A leucine on a helix of glyoxalase, the target, lies at the heart of the site studied here, where nonpolar side chains of a 65-residue minibinder gather around it. The structures and outcomes that follow all come from computational prediction and assessment of the interface, and none has been measured.

The target sequence: MNVVSLRVITHDVAGLVAFYERVTGVPAAWSTPDFAELVTPSCTLAVASSRTVALFGEDSARPAANRTVIIEFRVADVDAEYRRLASLGCAFVQQPTTMPWGNRSLLFRDPDGNLINFFTPVTPEAVRRQDRRQDHRAGVPADVQGAAGRA

The starting binder: RRLTSEEHREAARELVDPFIEGQERLRNGTATAEERRRQAALYSSPSGQAFAAALLAEYERQQRR

Folding the sequences together gives this model.
Amino acid sequence: MNVVSLRVITHDVAGLVAFYERVTGVPAAWSTPDFAELVTPSCTLAVASSRTVALFGEDSARPAANRTVIIEFRVADVDAEYRRLASLGCAFVQQPTTMPWGNRSLLFRDPDGNLINFFTPVTPEAVRRQDRRQDHRAGVPADVQGAAGRA
Amino acid sequence: RRLTSEEHREAARELVDPFIEGQERLRNGTATAEERRRQAALYSSPSGQAFAAALLAEYERQQRR
């Protein structure tokens, strides 16, 4: 089995999509006014309106209520991303910091308060770990290896 | 704000009706190029396929009422 997408429920699809396009540089694919996707090689970030909750059951999800799931992006150079995002006025939680597990991580919030982690693996162990995840998706079944790493 | 059961039902109709109308235009050859691109985008990913399936399931549920 694979984790193939995350779906964020929001009151303002256009505003949240514009934010993610600005911070990631990934253009959104709009399917309806209530549903758009940022498609990346490993996973899709879907952005859906609060109206779409009606399709899952009453009150099954609420916009702007996530304080536990961290949305994580591997980036080539997190320090360069920090400088660029600072010029855009992003709400930083933590400047780029090298973590004990070898990722250099930048933490900031989207307009709905979702925590975002842009990270660059910077130690040999972290690079090998992250490269195994990408190789695994490219040609090897994802049954065990995809669950073992850190971001 | 929490939605009532009626507000949920209205939101579901507002999502389903344009989807079904668009499917009809695709089937009968009257869809615009933009509608065709949006349809292609919707089915190009697992998340989009799941959303389309949810719209269709809700339509079928509405027909049984």

That leucine is target Leu55. The binder's first helix runs past it and meets target Arg51 and Glu58, the second reaches a target strand at Ser31, and the third stretches from target Val4, Arg7 and Glu37 back to the leucine. Every substitution is made in the binder, and each step is compared with the baseline, the best design up to that point.

What happens on changing Ala41 to Asn?

Ala41, in the second helix, only grazes target Ala29, Trp30, Ser31 and Glu37. The modelled interaction gets stronger, and Asn41 joins the baseline. It rests against target Ala29 and hydrogen-bonds to the backbone of Trp30, although binder Leu42 loses contact with target Phe35. A short amide probably suits the exposed backbone of a strand, to which alanine's methyl group cannot bond.

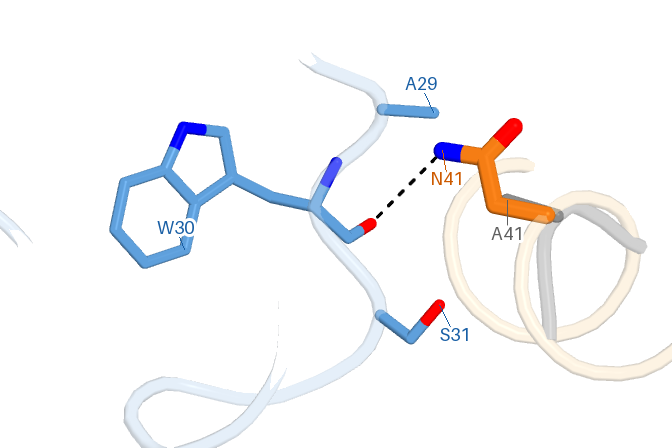
Binder Ala41 to Asn, with the old side chain in gray, the new one in orange, and target Ala29, Trp30 and Ser31 in blue. Dashes in these pictures mark polar contacts in a single prediction; the text goes by what most predictions agree on, which may be fewer bonds.

How does the design respond to Arg38 to Trp together with Asn41 to Glu?

Arg38, also in the second helix, lies against target Ser31, while Asn41 holds target Ala29 and Trp30. The calculation strongly disfavors the pair, and the baseline stands. The binder can no longer be placed reliably, so its contacts are unknown. Glutamate's inability to donate a hydrogen bond could matter, as could tryptophan's bulk.

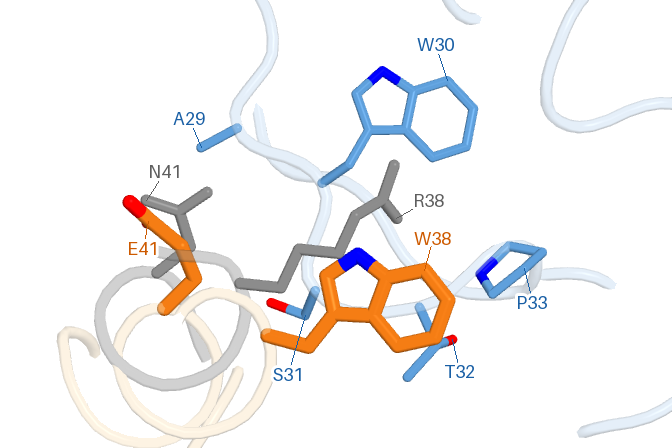
Binder Arg38 to Trp and Asn41 to Glu, beside target residues Ala29 through Pro33.

What about Asn41 to Gly with Phe51 to Val?

Asn41 bonds to the target's Trp30 backbone, and Phe51, in the third helix, nestles among target Phe35, Thr52 and Leu55. The modelled interaction gets much weaker, and neither substitution is kept. No trustworthy arrangement of the complex emerges. Removing the amide and shrinking the ring plausibly loosen separate parts of the interface, but their shares cannot be separated.

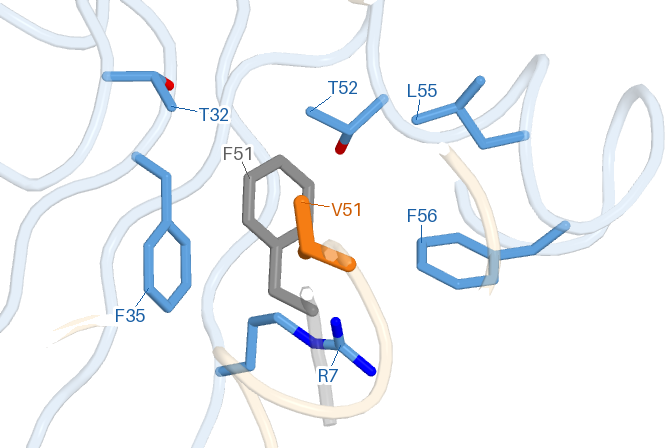
Binder Phe51 to Val, with target residues including Phe35, Thr52 and Leu55.

What follows from Glu14 to Leu and Leu42 to Ala?

Glu14, in the first helix, forms a salt bridge with target Arg51. Leu42, in the second, leans on target Ser31 and makes a backbone hydrogen bond to it. This step is disfavored by the calculation and dropped. The binder's placement becomes uncertain, so the lost charge and the reduced packing surface are only candidate explanations.

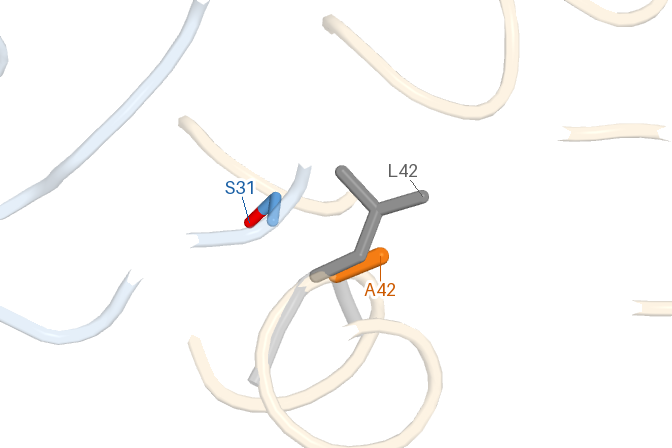
Binder Leu42 to Ala, next to target Ser31.

How do Ala11 to Ile and Glu58 to Ala fare together?

In the baseline, Ala11 of the first helix just brushes target Ala54, and binder Glu58 of the third lies against target Leu55. The calculation favors this step, so both substitutions carry forward. Ile11 packs against target Arg51 and Ala54, while Ala58 hardly reaches target Leu55. Added nonpolar contact at position 11 is a plausible reason, though neither change is tested alone.

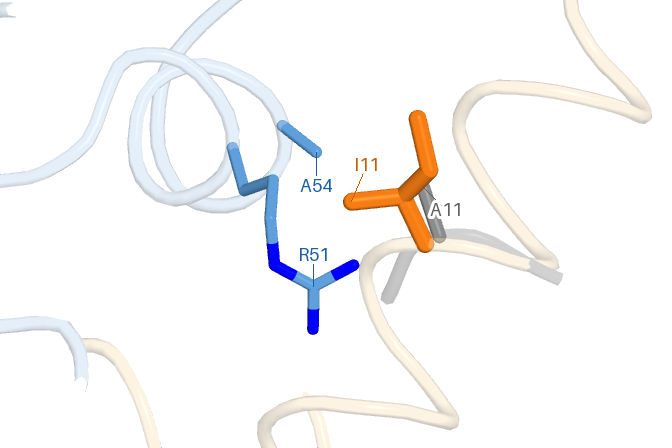
Binder Ala11 to Ile, with target Arg51 and Ala54.

What is the effect of Ile11 to Ala plus Asn41 to Ala?

Ile11 sits against target Arg51 and Ala54, and Asn41 engages target Ala29 and Trp30. The modelled interaction gets far weaker, leaving the baseline as it is. Ala11 only skims target Arg51 and Ala54, and Ala41 does the same with target Ser31 and Glu37. Methyl groups seem too short to replace what the larger side chains jointly supply.

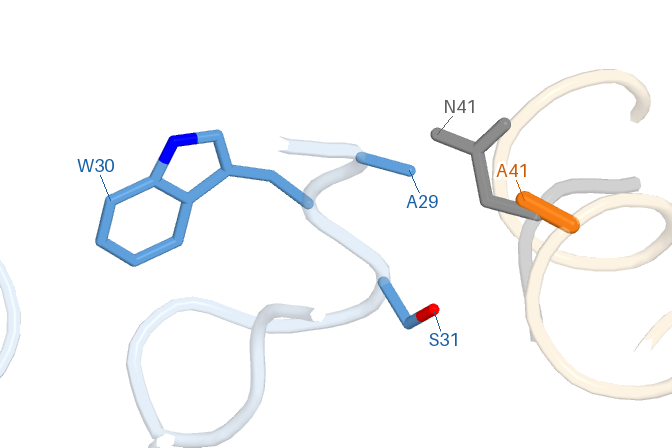
Binder Asn41 to Ala, facing target Ala29, Trp30 and Ser31.

What does Arg38 to Gln do?

Arg38 rests on target Ser31. The modelled interaction is essentially unchanged, and the baseline keeps arginine. Glutamine makes the same contact, which suggests that a positive charge is not needed here.

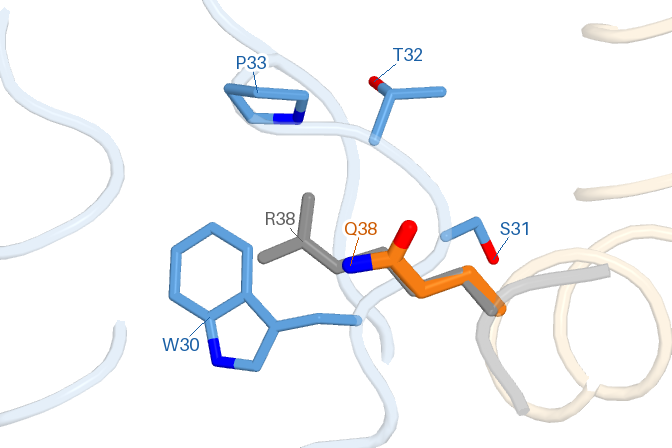
Binder Arg38 to Gln, near target Trp30, Ser31, Thr32 and Pro33.

And Leu42 to Met?

Leu42 meets target Ser31 through packing and a backbone hydrogen bond. The calculation has no clear preference, so leucine stays. Methionine preserves both contacts, as might be expected of a flexible nonpolar side chain of similar size.

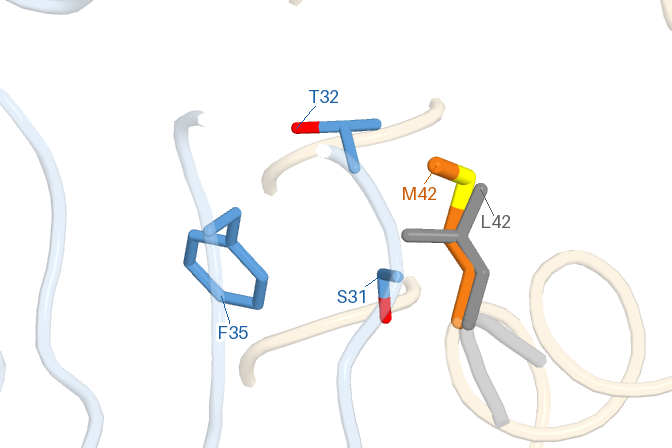
Binder Leu42 to Met, with target Ser31, Thr32 and Phe35.

What comes of Ala12 to Phe?

Ala12, in the first helix, lies just within reach of target Ala54 and Leu55. The substitution is heavily disfavored by the calculation and discarded. Phe12 finds no lasting contact with the target. Binder Arg2 loses its salt bridge to target Asp59, and binder His8 leaves target Glu58, which gains a backbone hydrogen bond from binder Leu3. The ring may fit poorly and shift the start of the helix.

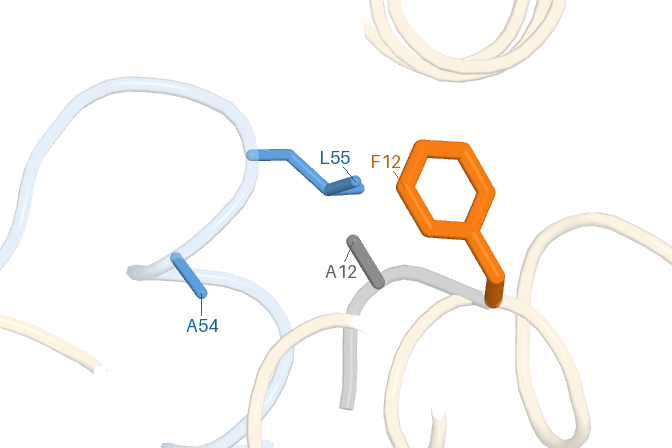
Binder Ala12 to Phe, beside target Ala54 and Leu55.

How does changing the binder's Ala54 to Gln turn out?

This third-helix alanine sits against target Leu55. The modelled interaction gets stronger, and Gln54 enters the baseline. It packs against target Leu55 and Phe56 and hydrogen-bonds to target Arg7, which loses its bond to the backbone of binder Ser47. Binder Ala12 also settles onto target Ala54, and binder Arg61 bonds to the backbone of target Leu55. Glutamine seems long enough to cover nonpolar surface while delivering its amide to a polar partner.

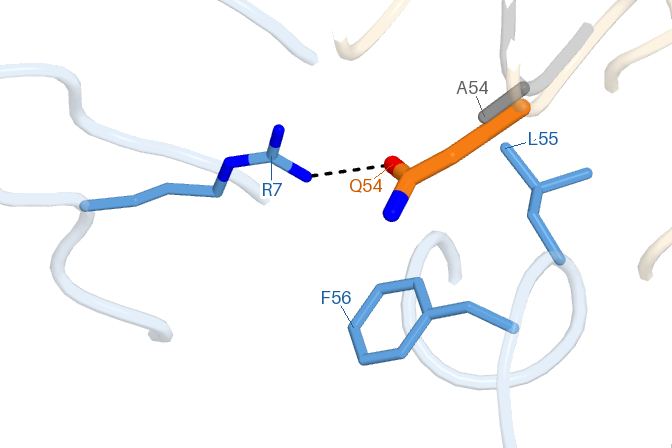
Binder Ala54 to Gln, among target Arg7, Leu55 and Phe56.

What if Asn41 to Val is combined with Gln54 to Ala?

Both amides make hydrogen bonds, Asn41 to the target's Trp30 backbone and Gln54 to target Arg7. The calculation disfavors the combination, and it is set aside. Val41 still touches target Ala29, and binder Ala54 still touches target Leu55 and Phe56, but both bonds vanish. Binder Ser47 regains its backbone bond to target Arg7 and loses a hydrogen bond to target Glu37. Packing alone apparently cannot stand in for this pair of amides.

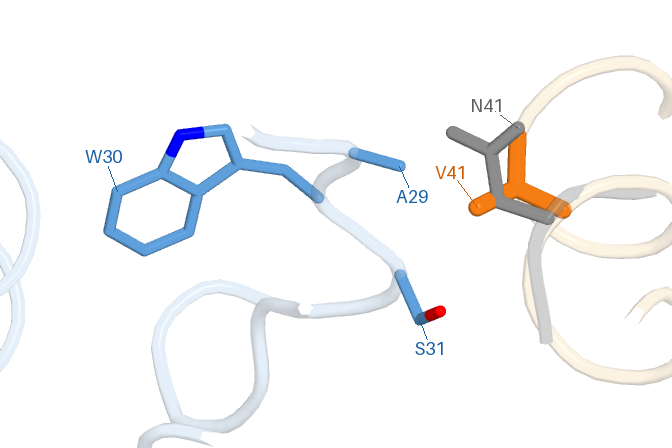
Binder Asn41 to Val, with target Ala29, Trp30 and Ser31.

Where do His8 to Arg and Leu42 to Met lead?

His8, in the first helix, lies against target Ala54 and Glu58, and Leu42 against target Ser31. The modelled interaction holds about level, so neither is adopted. Met42 keeps leucine's contacts, and Arg8 forms a salt bridge with target Glu58. However, binder Ser5 loses its hydrogen bond to that glutamate, and binder positions 8 and 12 no longer pack against target Ala54. Gains and losses may cancel.

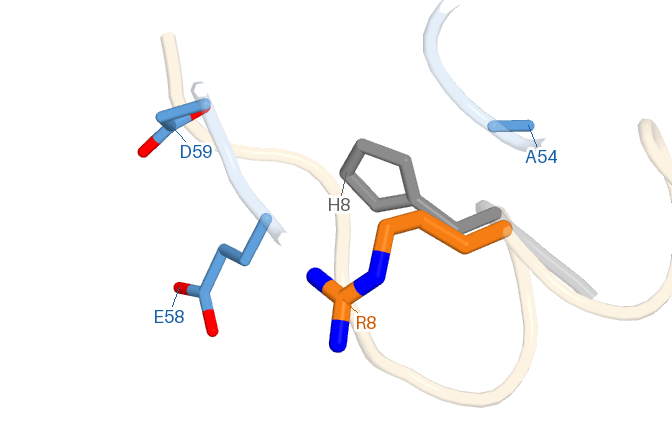
Binder His8 to Arg, near target Ala54, Glu58 and Asp59.

What happens with the binder's Leu55 to Ile?

This third-helix leucine touches the target's own Leu55. The calculation rates the two designs about equally, and leucine remains. Isoleucine makes only glancing contact with the target leucine, so close packing from this position may contribute little.

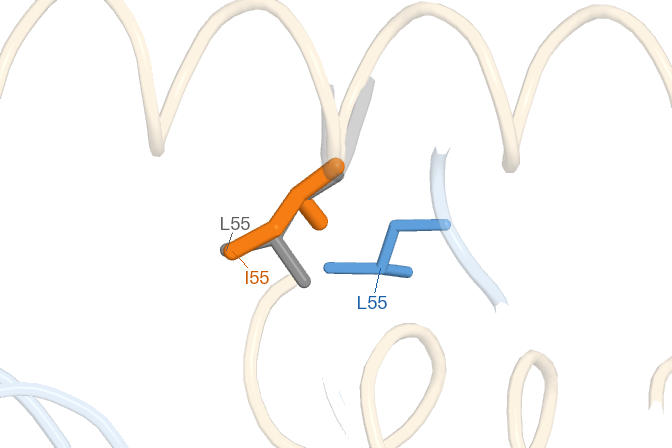
Binder Leu55 to Ile, opposite target Leu55.

How does Leu42 to Met do alongside Gln49 to Arg?

Leu42 contacts target Ser31, whereas Gln49, in the third helix, has no consistent partner on the target. The pair is favored by the calculation, and both join the baseline. Met42 retains the packing and backbone bond to target Ser31, and Arg49 likewise finds no stable partner, so the contacts do not explain the gain. Methionine's earlier neutral result hints at Arg49 or the combination, but it comes from a different baseline.

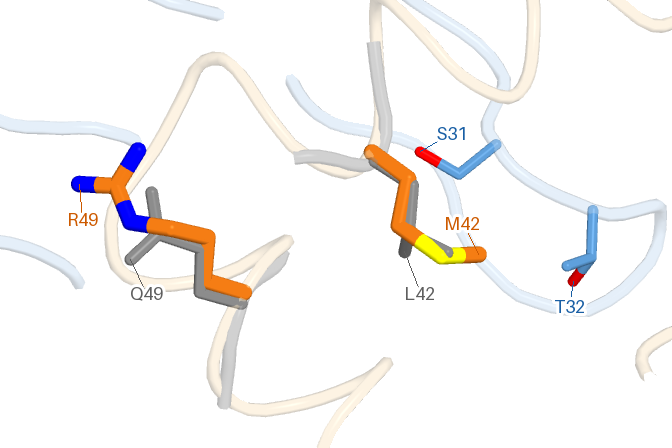
Binder Leu42 to Met and Gln49 to Arg, with target Ser31 and Thr32.

What is the result of Glu21 to Ala?

Glu21, in the first helix, makes no sustained contact with the target. The modelled interaction stays much the same, and the baseline keeps glutamate. Alanine does not engage the target either, consistent with a position outside the interface.

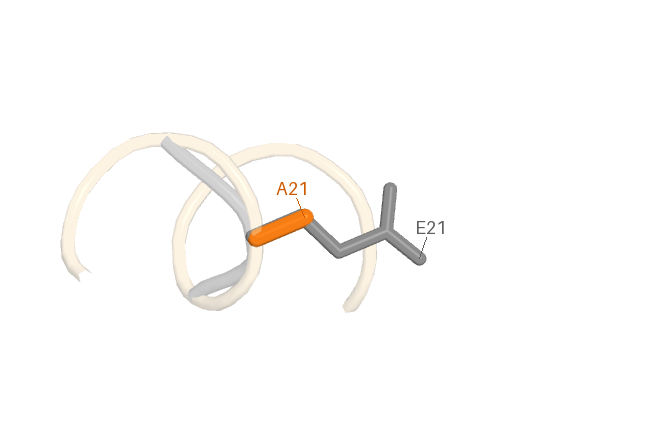
Binder Glu21 to Ala, with no target residue near enough to be drawn.

How do Glu14 to Val and Leu55 to Ile act together?

Glu14 pairs with target Arg51, and binder Leu55 rests on target Leu55. The modelled interaction gets much weaker, and both are rejected. Each new side chain scarcely reaches the old partner. Binder Arg2 also loses its salt bridge to target Asp59, and binder His8 parts from target Ala54. Since the isoleucine alone makes little difference on an earlier baseline, losing the Glu14 salt bridge is the likelier cause.

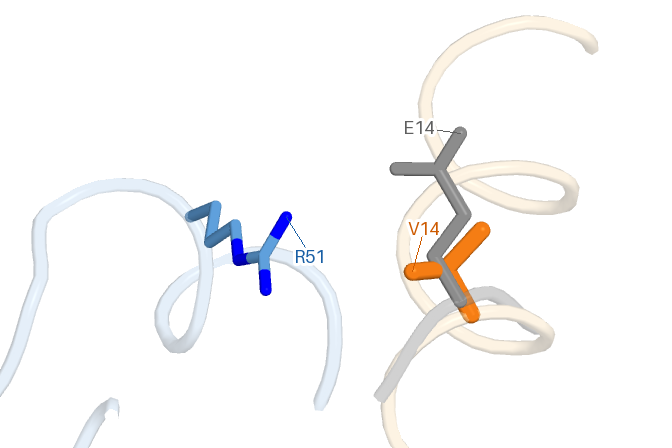
Binder Glu14 to Val, beside target Arg51.

What about Met42 to Tyr?

Met42 lies against target Ser31 and bonds to it through the backbone. The calculation strongly disfavors tyrosine, so methionine stays. Tyr42 keeps those contacts and adds target Thr32, but binder Asn41 stops packing against target Ala29 and binder Ser5 loses its bond to target Glu58. The rigid ring may nudge the binder out of position.

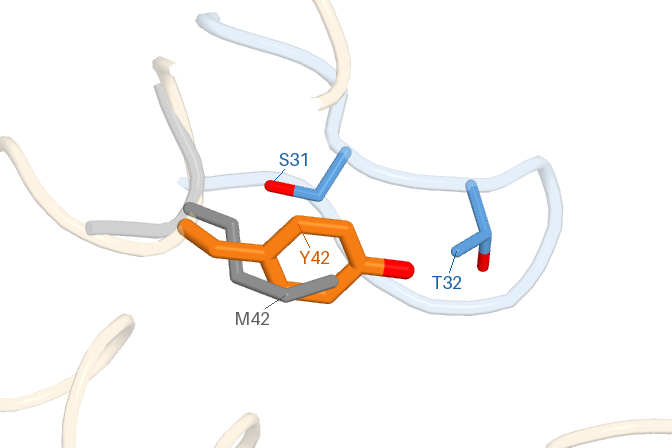
Binder Met42 to Tyr, next to target Ser31 and Thr32.

What do Asn41 to Val and Gln54 to Ala do on the present baseline?

Asn41 still bonds to the target's Trp30 backbone, while Gln54 bonds to target Arg7 and covers target Leu55 and Phe56. The modelled interaction gets weaker, and the baseline holds. Val41 is left touching target Ala29, and binder Ala54 only target Leu55. The missing hydrogen bonds are again a likely reason, though the cost of each is unknown.

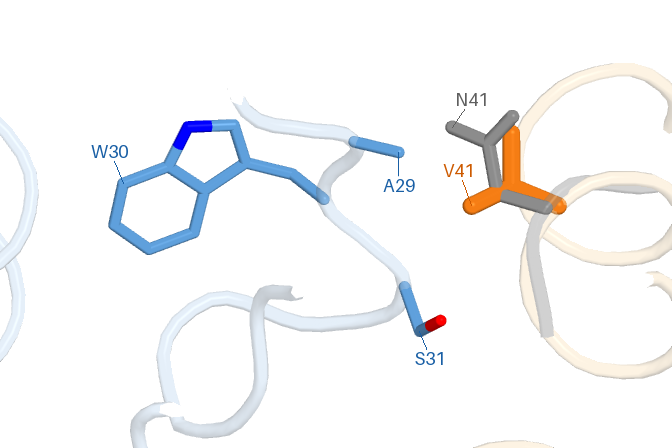
Binder Asn41 to Val, alongside target Ala29, Trp30 and Ser31.

Which design comes out best overall?

It carries Ala11 to Ile, Ala41 to Asn, Leu42 to Met, Gln49 to Arg, Ala54 to Gln and Glu58 to Ala. Its modelled interaction is far stronger than that of the starting binder, and its interface is predicted with confidence.

Its sequence: RRLTSEEHREIARELVDPFIEGQERLRNGTATAEERRRQANMYSSPSGRAFAAQLLAAYERQQRR

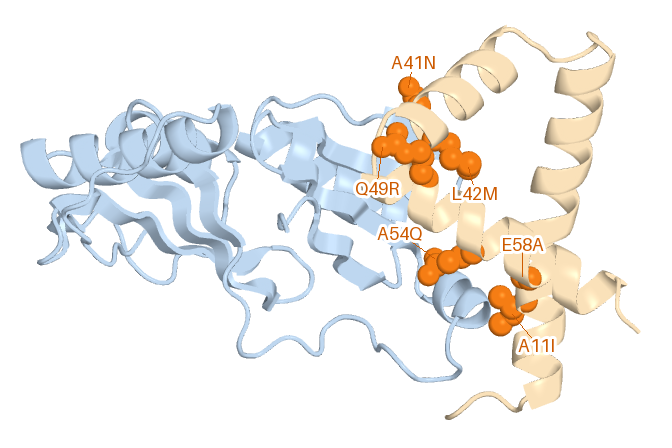
The whole final complex, with the target in pale blue, the binder in pale orange, and side chains that differ from the start as orange spheres.

What does this target want from a binder?

The predictions favor nonpolar cover for the target helix from Arg51 to Phe56, supplied by binder Ile11, Leu15 and Phe51, with well-placed polar groups around it. These include an acidic residue at binder position 14 for target Arg51, a short amide at 41 for the target's Trp30 backbone, and a longer amide at 54 that reaches target Arg7 across target Leu55 and Phe56. The best model also ties binder Arg2, Ser5 and His8 to the target loop at Glu58 and Asp59, and binder Ser45, Ser47 and Gly48 to target Glu37, though of these only His8 is ever varied.

The calculation tolerates modest changes to the binder, such as glutamine at 38, leucine or methionine at 42 and isoleucine at 55. It argues against bulky aromatic rings at 12 and 42, and against combinations that remove the charge at 14, the amides at 41 and 54, or the ring at 51.